# Mutating an antibody Fv against immunity protein 50

The starting design is an antibody Fv positioned against the N-terminal segment and nearby strands of its target, immunity protein 50 of a Pseudomonadota polymorphic toxin system.

Target sequence: MHFSTLLIHDATLSAIYVSWEAARCDIRLLPVGLPPHMLVFEGFTSIELPRRESWGPSSSVNSSAELKTGQFEIELQSGDTLRIEAAHWSFRPEVG

Starting design: VH: QVQLVQSGAEVKKPGSSVKVSCKASGGSFDEPLFGWVRQAPGQGLEWMGVISPVFGMTDYPQRFQGRVTITADESTATAYMELRSLRSDDTAVYYCARTIGEDISSQGYGYWGQGTLVTVSS VL: DIQMTQSPSSLSASVGDRVTITCRASDMIRNFLNWYQHKPGEAPKLLIYSASNLHTGVPSRFSGSGSGTDFTLTINNLQPEDFATYYCQQGKKHPLSFGGGTKVEIK

Folding the sequences together gives this model.
Amino acid sequence: MHFSTLLIHDATLSAIYVSWEAARCDIRLLPVGLPPHMLVFEGFTSIELPRRESWGPSSSVNSSAELKTGQFEIELQSGDTLRIEAAHWSFRPEVG
Amino acid sequence: QVQLVQSGAEVKKPGSSVKVSCKASGGSFDEPLFGWVRQAPGQGLEWMGVISPVFGMTDYPQRFQGRVTITADESTATAYMELRSLRSDDTAVYYCARTIGEDISSQGYGYWGQGTLVTVSS
Amino acid sequence: DIQMTQSPSSLSASVGDRVTITCRASDMIRNFLNWYQHKPGEAPKLLIYSASNLHTGVPSRFSGSGSGTDFTLTINNLQPEDFATYYCQQGKKHPLSFGGGTKVEIK
Repeated sequence: MHFSTLLIHDATLSAIYVSWEAARCDIRLLPVGLPPHMLVFEGFTSIELPRRESWGPSSSVNSSAELKTGQFEIELQSGDTLRIEAAHWSFRPEVG
Repeated sequence: QVQLVQSGAEVKKPGSSVKVSCKASGGSFDEPLFGWVRQAPGQGLEWMGVISPVFGMTDYPQRFQGRVTITADESTATAYMELRSLRSDDTAVYYCARTIGEDISSQGYGYWGQGTLVTVSS
Repeated sequence: DIQMTQSPSSLSASVGDRVTITCRASDMIRNFLNWYQHKPGEAPKLLIYSASNLHTGVPSRFSGSGSGTDFTLTINNLQPEDFATYYCQQGKKHPLSFGGGTKVEIK
């Protein structure tokens, strides 16, 4: 399954959780018209999570891509870009 | 081998709606993206939106938001595009298209249906 | 939204010529750029994906180059079957968008 099948444009990013021991990075997203979901990266070897742009409601996803196997970008509408290097990803509803 | 077969040509009156089908065969249905592209007479290609069947997610250009609905039926491997409140400038050939599997980032459409002519006239 | 500006809008060429078509994006799109050939009465055909990769079954006389905002499609040794309209399309950001097209006509 290709990362490009995730149509998360305009999804709202509400939280990021990192477990160092598990090498796991969970991103909580509110996709347009869907309940909350977790985008989970497992076996990460690098994460860059800049939050430089602090004005406005800029937590929405502008675009996302896997640039090459295991290298992911999530560009926020603020201009900040999250970069994750990880072995696996999954996307599923947040279990309440 | 992947093939996309679309429903036949339609003649419609302004104010009505049209629903074009696109049946896929020869590959997986739920892993790729399915897009819809139209070409009005004498005009270029215009992207109308996309569906990700595996996640049930869609995305549309703002100009079509509220008028277009793209759906998919996994049991029949068929994607649909419905365009409502038709106007004469909606007269076009409508194509369904499917992404290739070799490049996950570029969203290039490697497989195309034969096209469906929709004519809107009074 | 990302606008794609294609030039020229049309050109005339002879069999055997080298033809160059350019495409410019209004924003940075990395290499997320695809090229299509479109003939009347037929569906568009993917030629080049990710700026420079030749799609399966496309003759090697077609090539693509560029990254960022400026991209080029080159047709070497133009053949009779190459007279068509060519479109670029960015895949970086929704909504996806096409260039205005370049019609390649016989001189």

All structures and binding effects here come from computation rather than experiment. Binder residues carry HC (heavy chain) or LC (light chain) and are numbered sequentially along each chain; unprefixed residues belong to the target.

In CDR-H2, HC Phe55 lies against Met1, Thr5, Leu6, Trp89 and Phe91, while HC Met57 covers Leu7, Pro31, Leu34 and Phe91. HC Ser52 hydrogen-bonds to the Thr5 backbone, and CDR-H3 reaches His2 and Glu66. The light chain meets the strands, where LC Arg30 and LC Lys92 form salt bridges with Glu73 and Glu75, respectively. Each mutant is built on and compared with the baseline, the best design so far, initially this one.

## HC Ile51→Trp, Asp59→Tyr, Gly101→Tyr; LC Phe32→Leu

With these mutations applied, predicted binding is much reduced. No reliable pose emerges. Previously, HC Asp59 hydrogen-bonded to His9, the HC Gly101 backbone to His2, and LC Phe32 rested on Ala65. Three new aromatic side chains may crowd the interface, though none is tested alone.

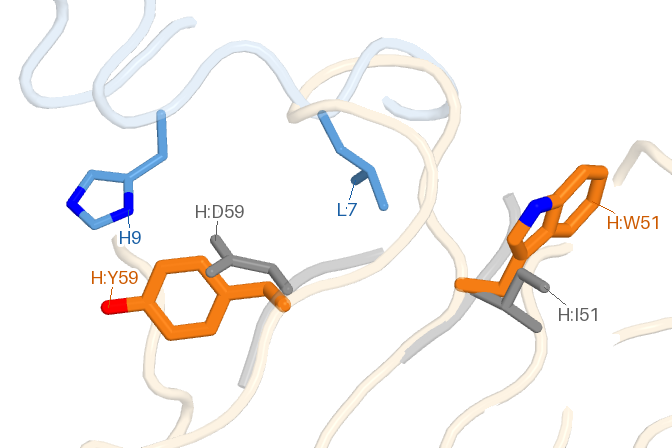
HC Asp59→Tyr and Ile51→Trp overlaid on the baseline pose near Leu7 and His9, with old side chains gray, new ones orange and target residues blue. In every panel, a dashed line is a polar contact in that particular model; only those that persist from model to model count as bonds in the text.

## HC Glu31→Asp, Asp103→Glu, Ile104→Asp; LC His94→Phe

The binder with these mutations is predicted to roughly match the baseline, which is retained. LC Phe94 settles against Leu7 and His9, which histidine only grazed. However, HC Asp104 gives up isoleucine's packing against His2 and Glu66, and HC Gly101 loses its bond to His2. The two acid swaps make only marginal contact. Gains and losses may cancel.

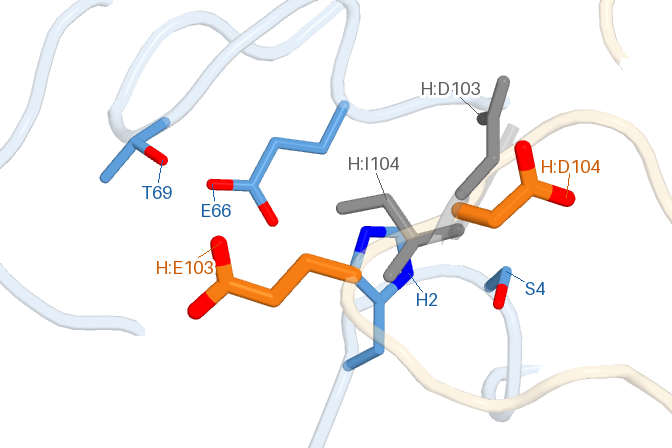
HC Ile104→Asp and Asp103→Glu with target His2, Ser4, Glu66 and Thr69.

## HC Leu33→Val, Val54→Leu, Phe55→Met, Asp59→Ser

The model indicates severely impaired binding for this mutant, and cannot place it with confidence. The mutations alter HC Leu33 over Thr5 and Leu7, HC Val54 over Met1, and the HC Asp59 bond to His9. They also remove the HC Phe55 ring, whose broad nonpolar face a flexible methionine may not reproduce.

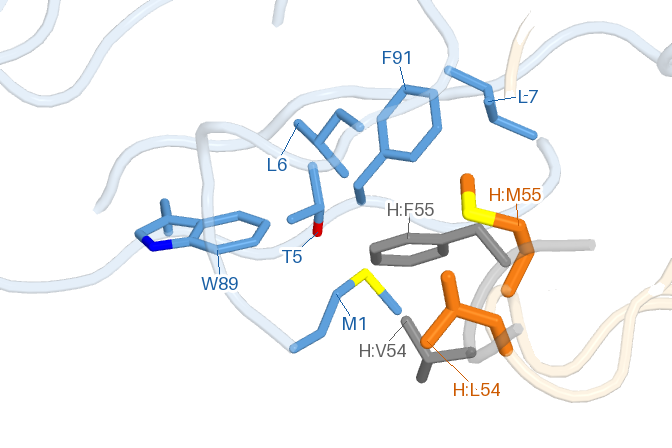
HC Phe55→Met and Val54→Leu with target Met1, Thr5, Leu6, Leu7, Trp89 and Phe91.

## HC Leu33→Ile, Gln107→Arg; LC Lys93→Pro, His94→Tyr

This variant is predicted to bind more strongly, and it becomes the baseline. HC Arg107 hydrogen-bonds to the Ser64 backbone, where glutamine made no lasting contact. LC Tyr94 lies against Leu7 and His9 and bonds to His9 through its backbone, while HC Val50 also engages Leu7.

HC Ile33 keeps Thr5 but releases Leu7, and LC Pro93 touches Asn62 without lysine's hydrogen bond. The bonds from HC Gly101 to His2 and LC Lys92 to Ser63 also disappear. The additions apparently outweigh these losses, although the credit cannot be divided.

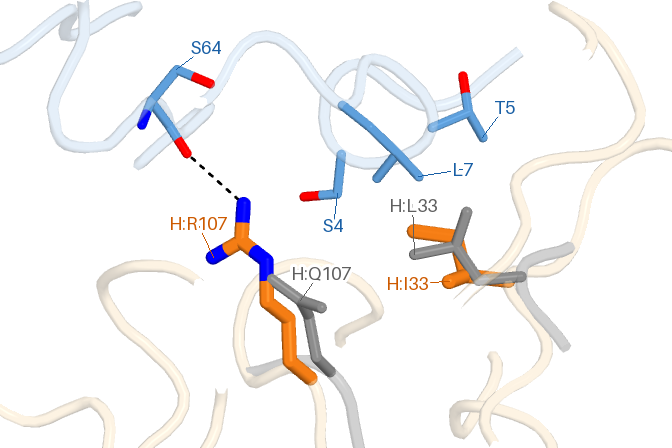
HC Leu33→Ile and Gln107→Arg with target Ser4, Thr5, Leu7 and Ser64.

## HC Ile33→Met, Val54→Ile; LC Arg30→Gly, Tyr94→Lys

This set is flagged for a large predicted affinity loss, and its pose is uncertain. LC Gly30 has no side chain to pair with Glu73 or cover Leu67, and LC Lys94 puts a charge where a ring met Leu7. Either could matter, as could the reshaped heavy-chain residues beside Thr5 and Met1.

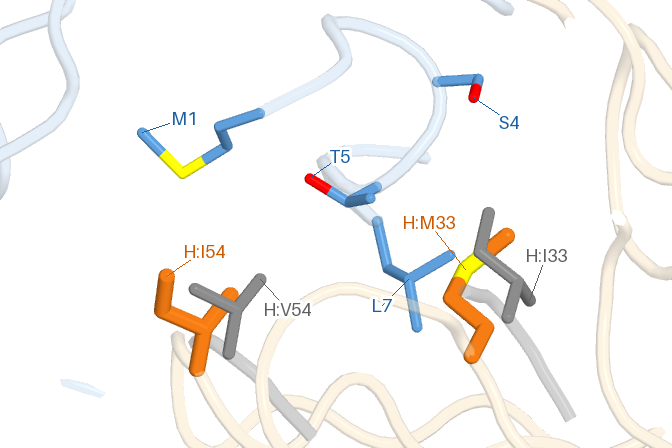
HC Ile33→Met and Val54→Ile with target Met1, Ser4, Thr5 and Leu7.

## HC Asp59→Ala; LC Tyr94→Phe

With this pair applied, binding is expected to be reduced. LC Phe94 preserves tyrosine's contacts with Leu7 and His9, whereas HC Ala59 drops the His9 hydrogen bond and offers nothing in exchange. That uncompensated loss is a plausible cause, although CDR-H3 also loses its hold on Ser4 and Ser64.

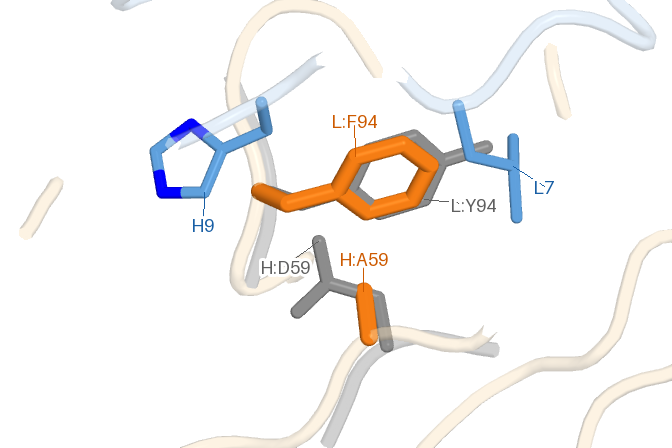
LC Tyr94→Phe and HC Asp59→Ala with target Leu7 and His9.

## HC Ile33→Leu; LC Arg30→Lys, Pro93→Lys, Tyr94→His

The binder with these mutations is expected to fall far short of the baseline. Three restore starting residues. HC Leu33 regains Leu7 and LC Lys93 stays against Asn62, but LC His94 loses both Leu7 and the backbone bond to His9. LC Lys30 keeps the Glu73 salt bridge without covering Leu67, suggesting that arginine supplies more than charge. HC Arg107 shifts from Ser64 to Ser4.

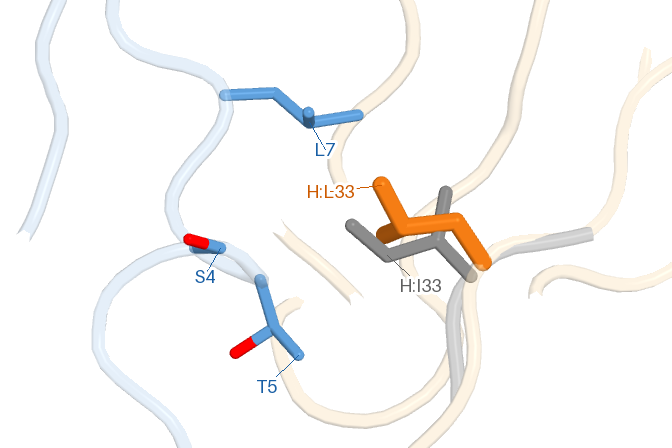
HC Ile33→Leu with target Ser4, Thr5 and Leu7.

## HC Ser52→Thr, Thr58→Glu, Ser105→Gly; LC Tyr94→Glu

Model output for this mutant points to sharply impaired binding, with no dependable placement. Both new glutamates replace residues next to hydrophobic Leu7, a poor setting for charge. HC Gly105 removes the hydroxyl of a serine that bonded to Ser4 and Glu66, and the extra methyl of HC Thr52 may disturb the bond to Thr5.

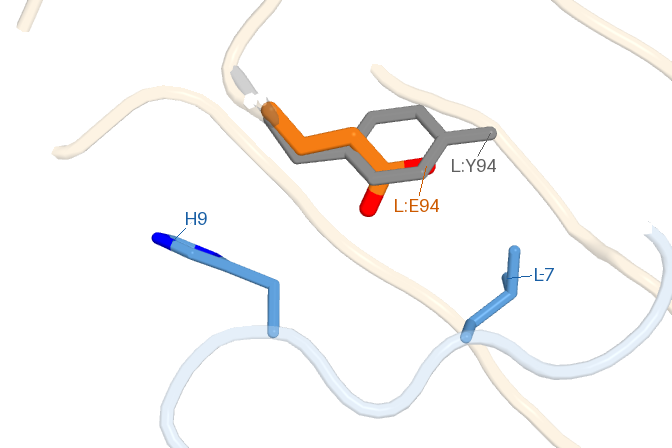
LC Tyr94→Glu overlaid on the baseline pose near target Leu7 and His9.

## HC Ser52→Asp, Phe55→Tyr

This variant is computed to bind far less strongly. HC Asp52 still touches Leu7 but loses the Thr5 backbone bond. HC Tyr55 retains Met1, Leu6 and Phe91 while losing Thr5 and Trp89. Both mutations add polarity to a largely nonpolar patch, which may carry a desolvation cost.

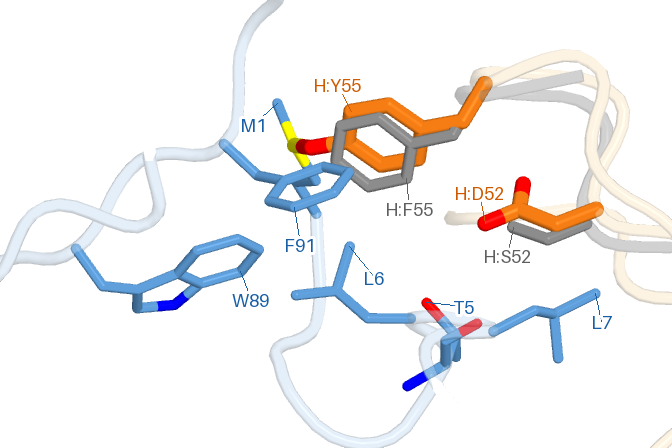
HC Phe55→Tyr and Ser52→Asp with target Met1, Thr5, Leu6, Leu7, Trp89 and Phe91.

## HC Ile33→Leu, Phe55→Tyr; LC Arg30→Phe, Tyr94→Arg

These mutations are flagged for a loss of predicted affinity. HC Tyr55 again misses Trp89, this time along with Met1, and HC Leu33 only brushes the target. LC Phe30 covers Leu67 but cannot pair with Glu73, while LC Arg94 leaves Leu7 and His9 for Asn62. The predicted drop is smaller than for the preceding mutant, so tyrosine alone may not account for that one.

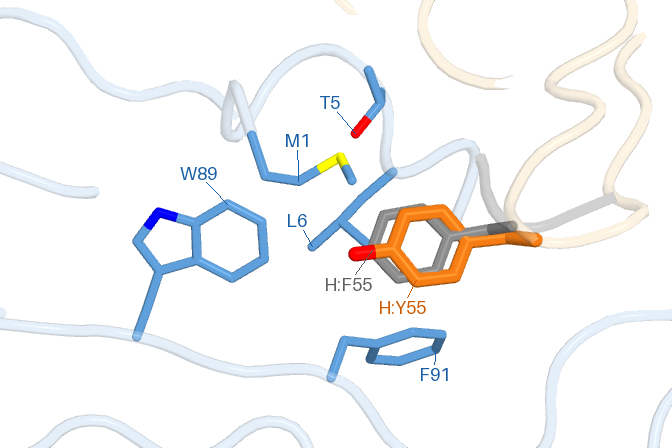
HC Phe55→Tyr with target Met1, Thr5, Leu6, Trp89 and Phe91.

## HC Glu31→Phe, Ser52→Pro

With both mutations applied, modelled binding is greatly weakened, and the pose is unresolved. HC Glu31 only skimmed Met1 and Thr5, so suspicion falls more on HC Pro52, which lacks a hydroxyl for the Thr5 backbone and may distort CDR-H2.

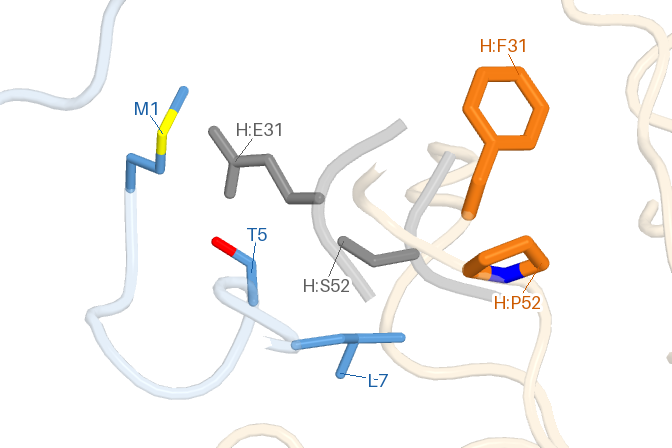
HC Glu31→Phe and Ser52→Pro overlaid on the baseline pose near target Met1, Thr5 and Leu7.

## HC Glu31→Leu, Ile33→His, Met57→Lys; LC Pro95→Gln

This binder is predicted to underperform the baseline by a wide margin and has no trustworthy pose. HC Lys57 brings a charge to methionine's hydrophobic site among Leu7, Pro31, Leu34 and Phe91, a likely penalty. HC His33 makes the Thr5 contact more polar; the other two positions were peripheral.

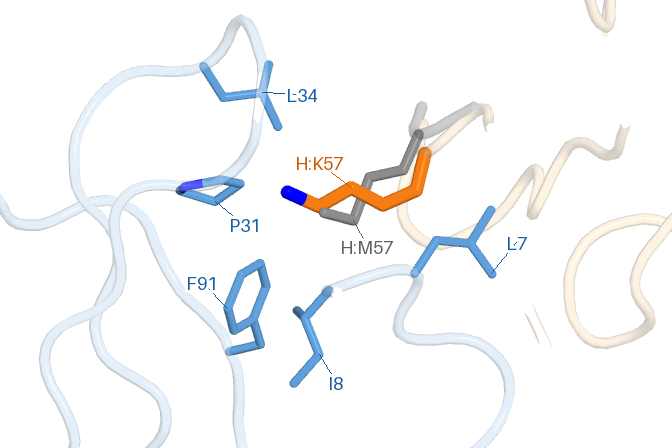
HC Met57→Lys overlaid on the baseline pose near target Leu7, Ile8, Pro31, Leu34 and Phe91.

## HC Phe55→Ala; LC Pro93→Ser

The model reports heavily impaired binding for this pair. HC Ala55 keeps none of the ring's contacts, and a new contact between HC Val54 and Leu6 apparently cannot compensate. LC Ser93 only grazes Asn62, against which proline rested. The vacated hydrophobic patch is the likelier cause.

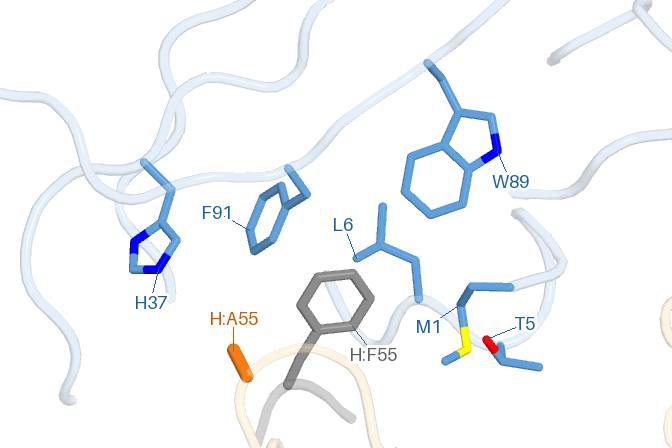
HC Phe55→Ala with target Met1, Thr5, Leu6, His37, Trp89 and Phe91.

## HC Asp59→Leu; LC Pro93→Thr

This variant is expected to bind more tightly, and it becomes the baseline. HC Leu59 trades the His9 hydrogen bond for nonpolar contact with Leu7, which the earlier alanine did not provide. LC Thr93 only lightly touches His9, Asn62 and Ser63. CDR-H3 lets go of Ser4, but HC Gly101 regains His2 and HC Ile104 meets Lys68. Fuller burial of Leu7 is a reasonable explanation, though neither mutation is isolated.

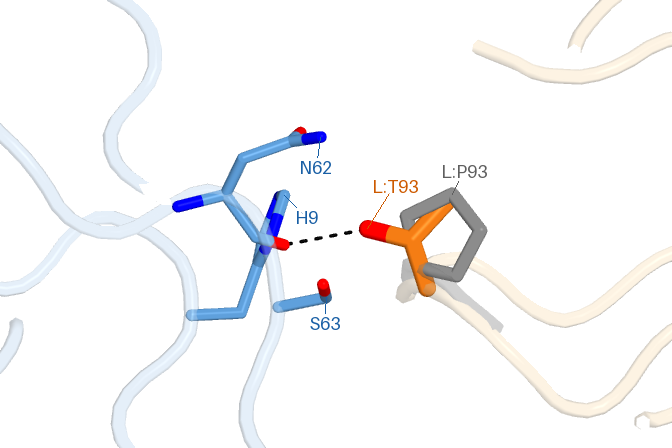
LC Pro93→Thr with target His9, Asn62 and Ser63.

## HC Val50→Tyr, Val54→Phe, Met57→Phe; LC Tyr94→Thr

This combination is flagged for a steep loss of computed affinity and yields no credible pose. HC Val50, HC Met57 and LC Tyr94 all surrounded Leu7, while HC Val54 touched Met1. Rigid rings may overfill the heavy-chain side of this site, while LC Thr94 is probably too short to replace tyrosine.

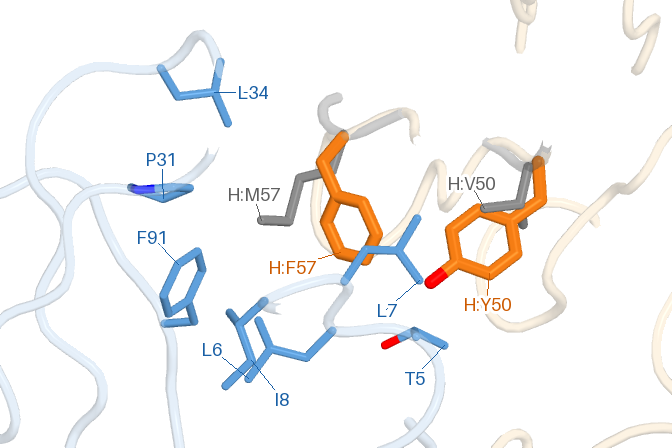
HC Met57→Phe and Val50→Tyr overlaid on the baseline pose near target Thr5, Leu6, Leu7, Ile8, Pro31, Leu34 and Phe91.

## HC Ser52→Thr, Gly56→Trp, Ser105→Val; LC Lys92→Arg

With these mutations applied, predicted binding is far weaker, and the placement is again unreliable. HC Thr52 adds bulk at the Thr5 bond, and HC Trp56 replaces a loop glycine near Leu34; either could deform CDR-H2. HC Ser105 had only slight contact with Glu66, and LC Arg92 conserves the charge that paired with Glu75.

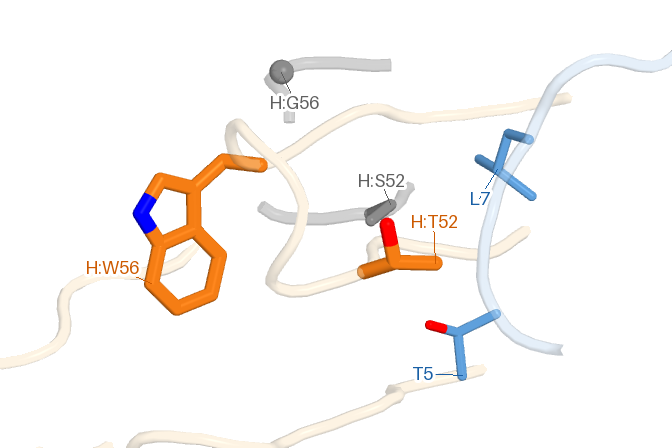
HC Ser52→Thr and Gly56→Trp with target Thr5 and Leu7.

## HC Gly101→Asn, Arg107→Trp

The binder with this pair is expected to trail the baseline substantially, and no convincing pose is found. Both original residues hydrogen-bonded to the target, HC Gly101 to His2 and HC Arg107 to the Ser64 backbone. Asparagine may restrict the loop's conformation, and tryptophan lacks arginine's flexible reach.

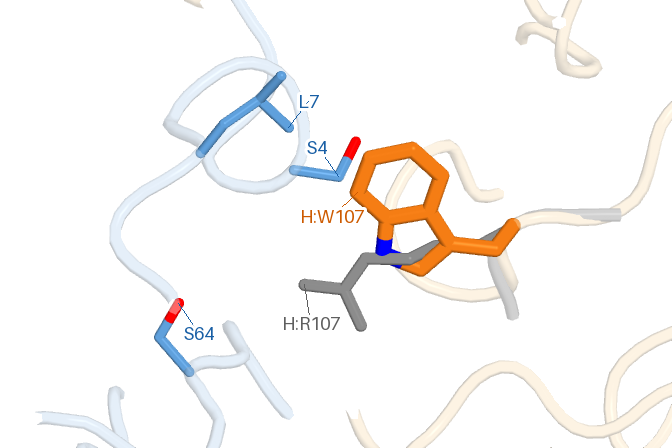
HC Arg107→Trp overlaid on the baseline pose near target Ser4, Leu7 and Ser64.

## HC Ile51→Val, Phe55→Ser

Model output for this mutant indicates strongly impaired binding. HC Val51 grazes Leu7 just as isoleucine did, but HC Ser55 loses all sustained contact. HC Ser52 also releases Thr5 and HC Met57 releases Phe91, suggesting that the ring helps seat its neighbors. Restored HC Ser105 bonds to Ser4 and Glu66 apparently do not compensate.

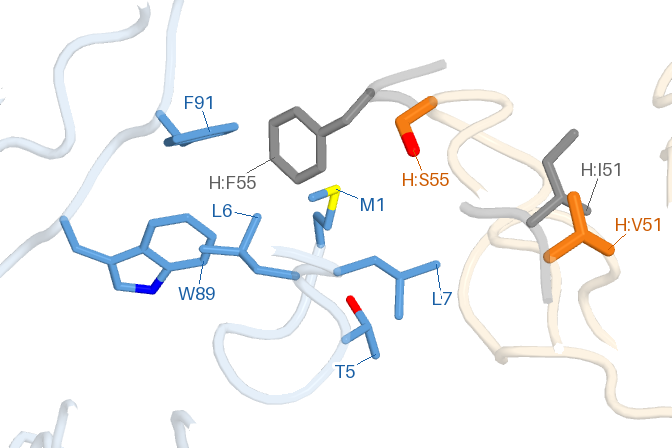
HC Phe55→Ser and Ile51→Val with target Met1, Thr5, Leu6, Leu7, Trp89 and Phe91.

## Final design and target preferences

The best design carries HC Leu33→Ile, Asp59→Leu and Gln107→Arg with LC Lys93→Thr and His94→Tyr. It is predicted to bind far better than the start, through a confidently modelled interface.

Final design: VH: QVQLVQSGAEVKKPGSSVKVSCKASGGSFDEPIFGWVRQAPGQGLEWMGVISPVFGMTLYPQRFQGRVTITADESTATAYMELRSLRSDDTAVYYCARTIGEDISSRGYGYWGQGTLVTVSS VL: DIQMTQSPSSLSASVGDRVTITCRASDMIRNFLNWYQHKPGEAPKLLIYSASNLHTGVPSRFSGSGSGTDFTLTINNLQPEDFATYYCQQGKTYPLSFGGGTKVEIK

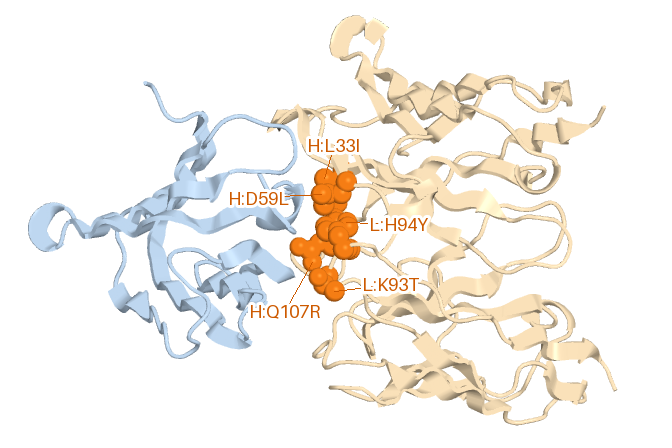
The whole final complex, with the target pale blue, the binder pale orange and side chains that differ from the start as orange spheres.

The predictions favor a close nonpolar fit around the target's N-terminal segment. That means phenylalanine at HC 55 against Met1, Leu6, Trp89 and Phe91, flexible methionine at HC 57, and aliphatic side chains at HC 33, 50 and 59 around Leu7. An aromatic ring at LC 94, tyrosine in the best design, covers both Leu7 and His9.

The favored polar anchors are HC Ser52 to the Thr5 backbone, HC Gly101 to His2 and HC Arg107 to the Ser64 backbone. LC Arg30 and LC Lys92 complement acidic Glu73 and Glu75.

Since all mutations come in groups, individual preferences remain inferences. The predictions disfavor replacing HC Phe55 or HC Ser52, adding charge beside Leu7, and putting bulky rings at the smaller positions of CDR-H2 and CDR-H3.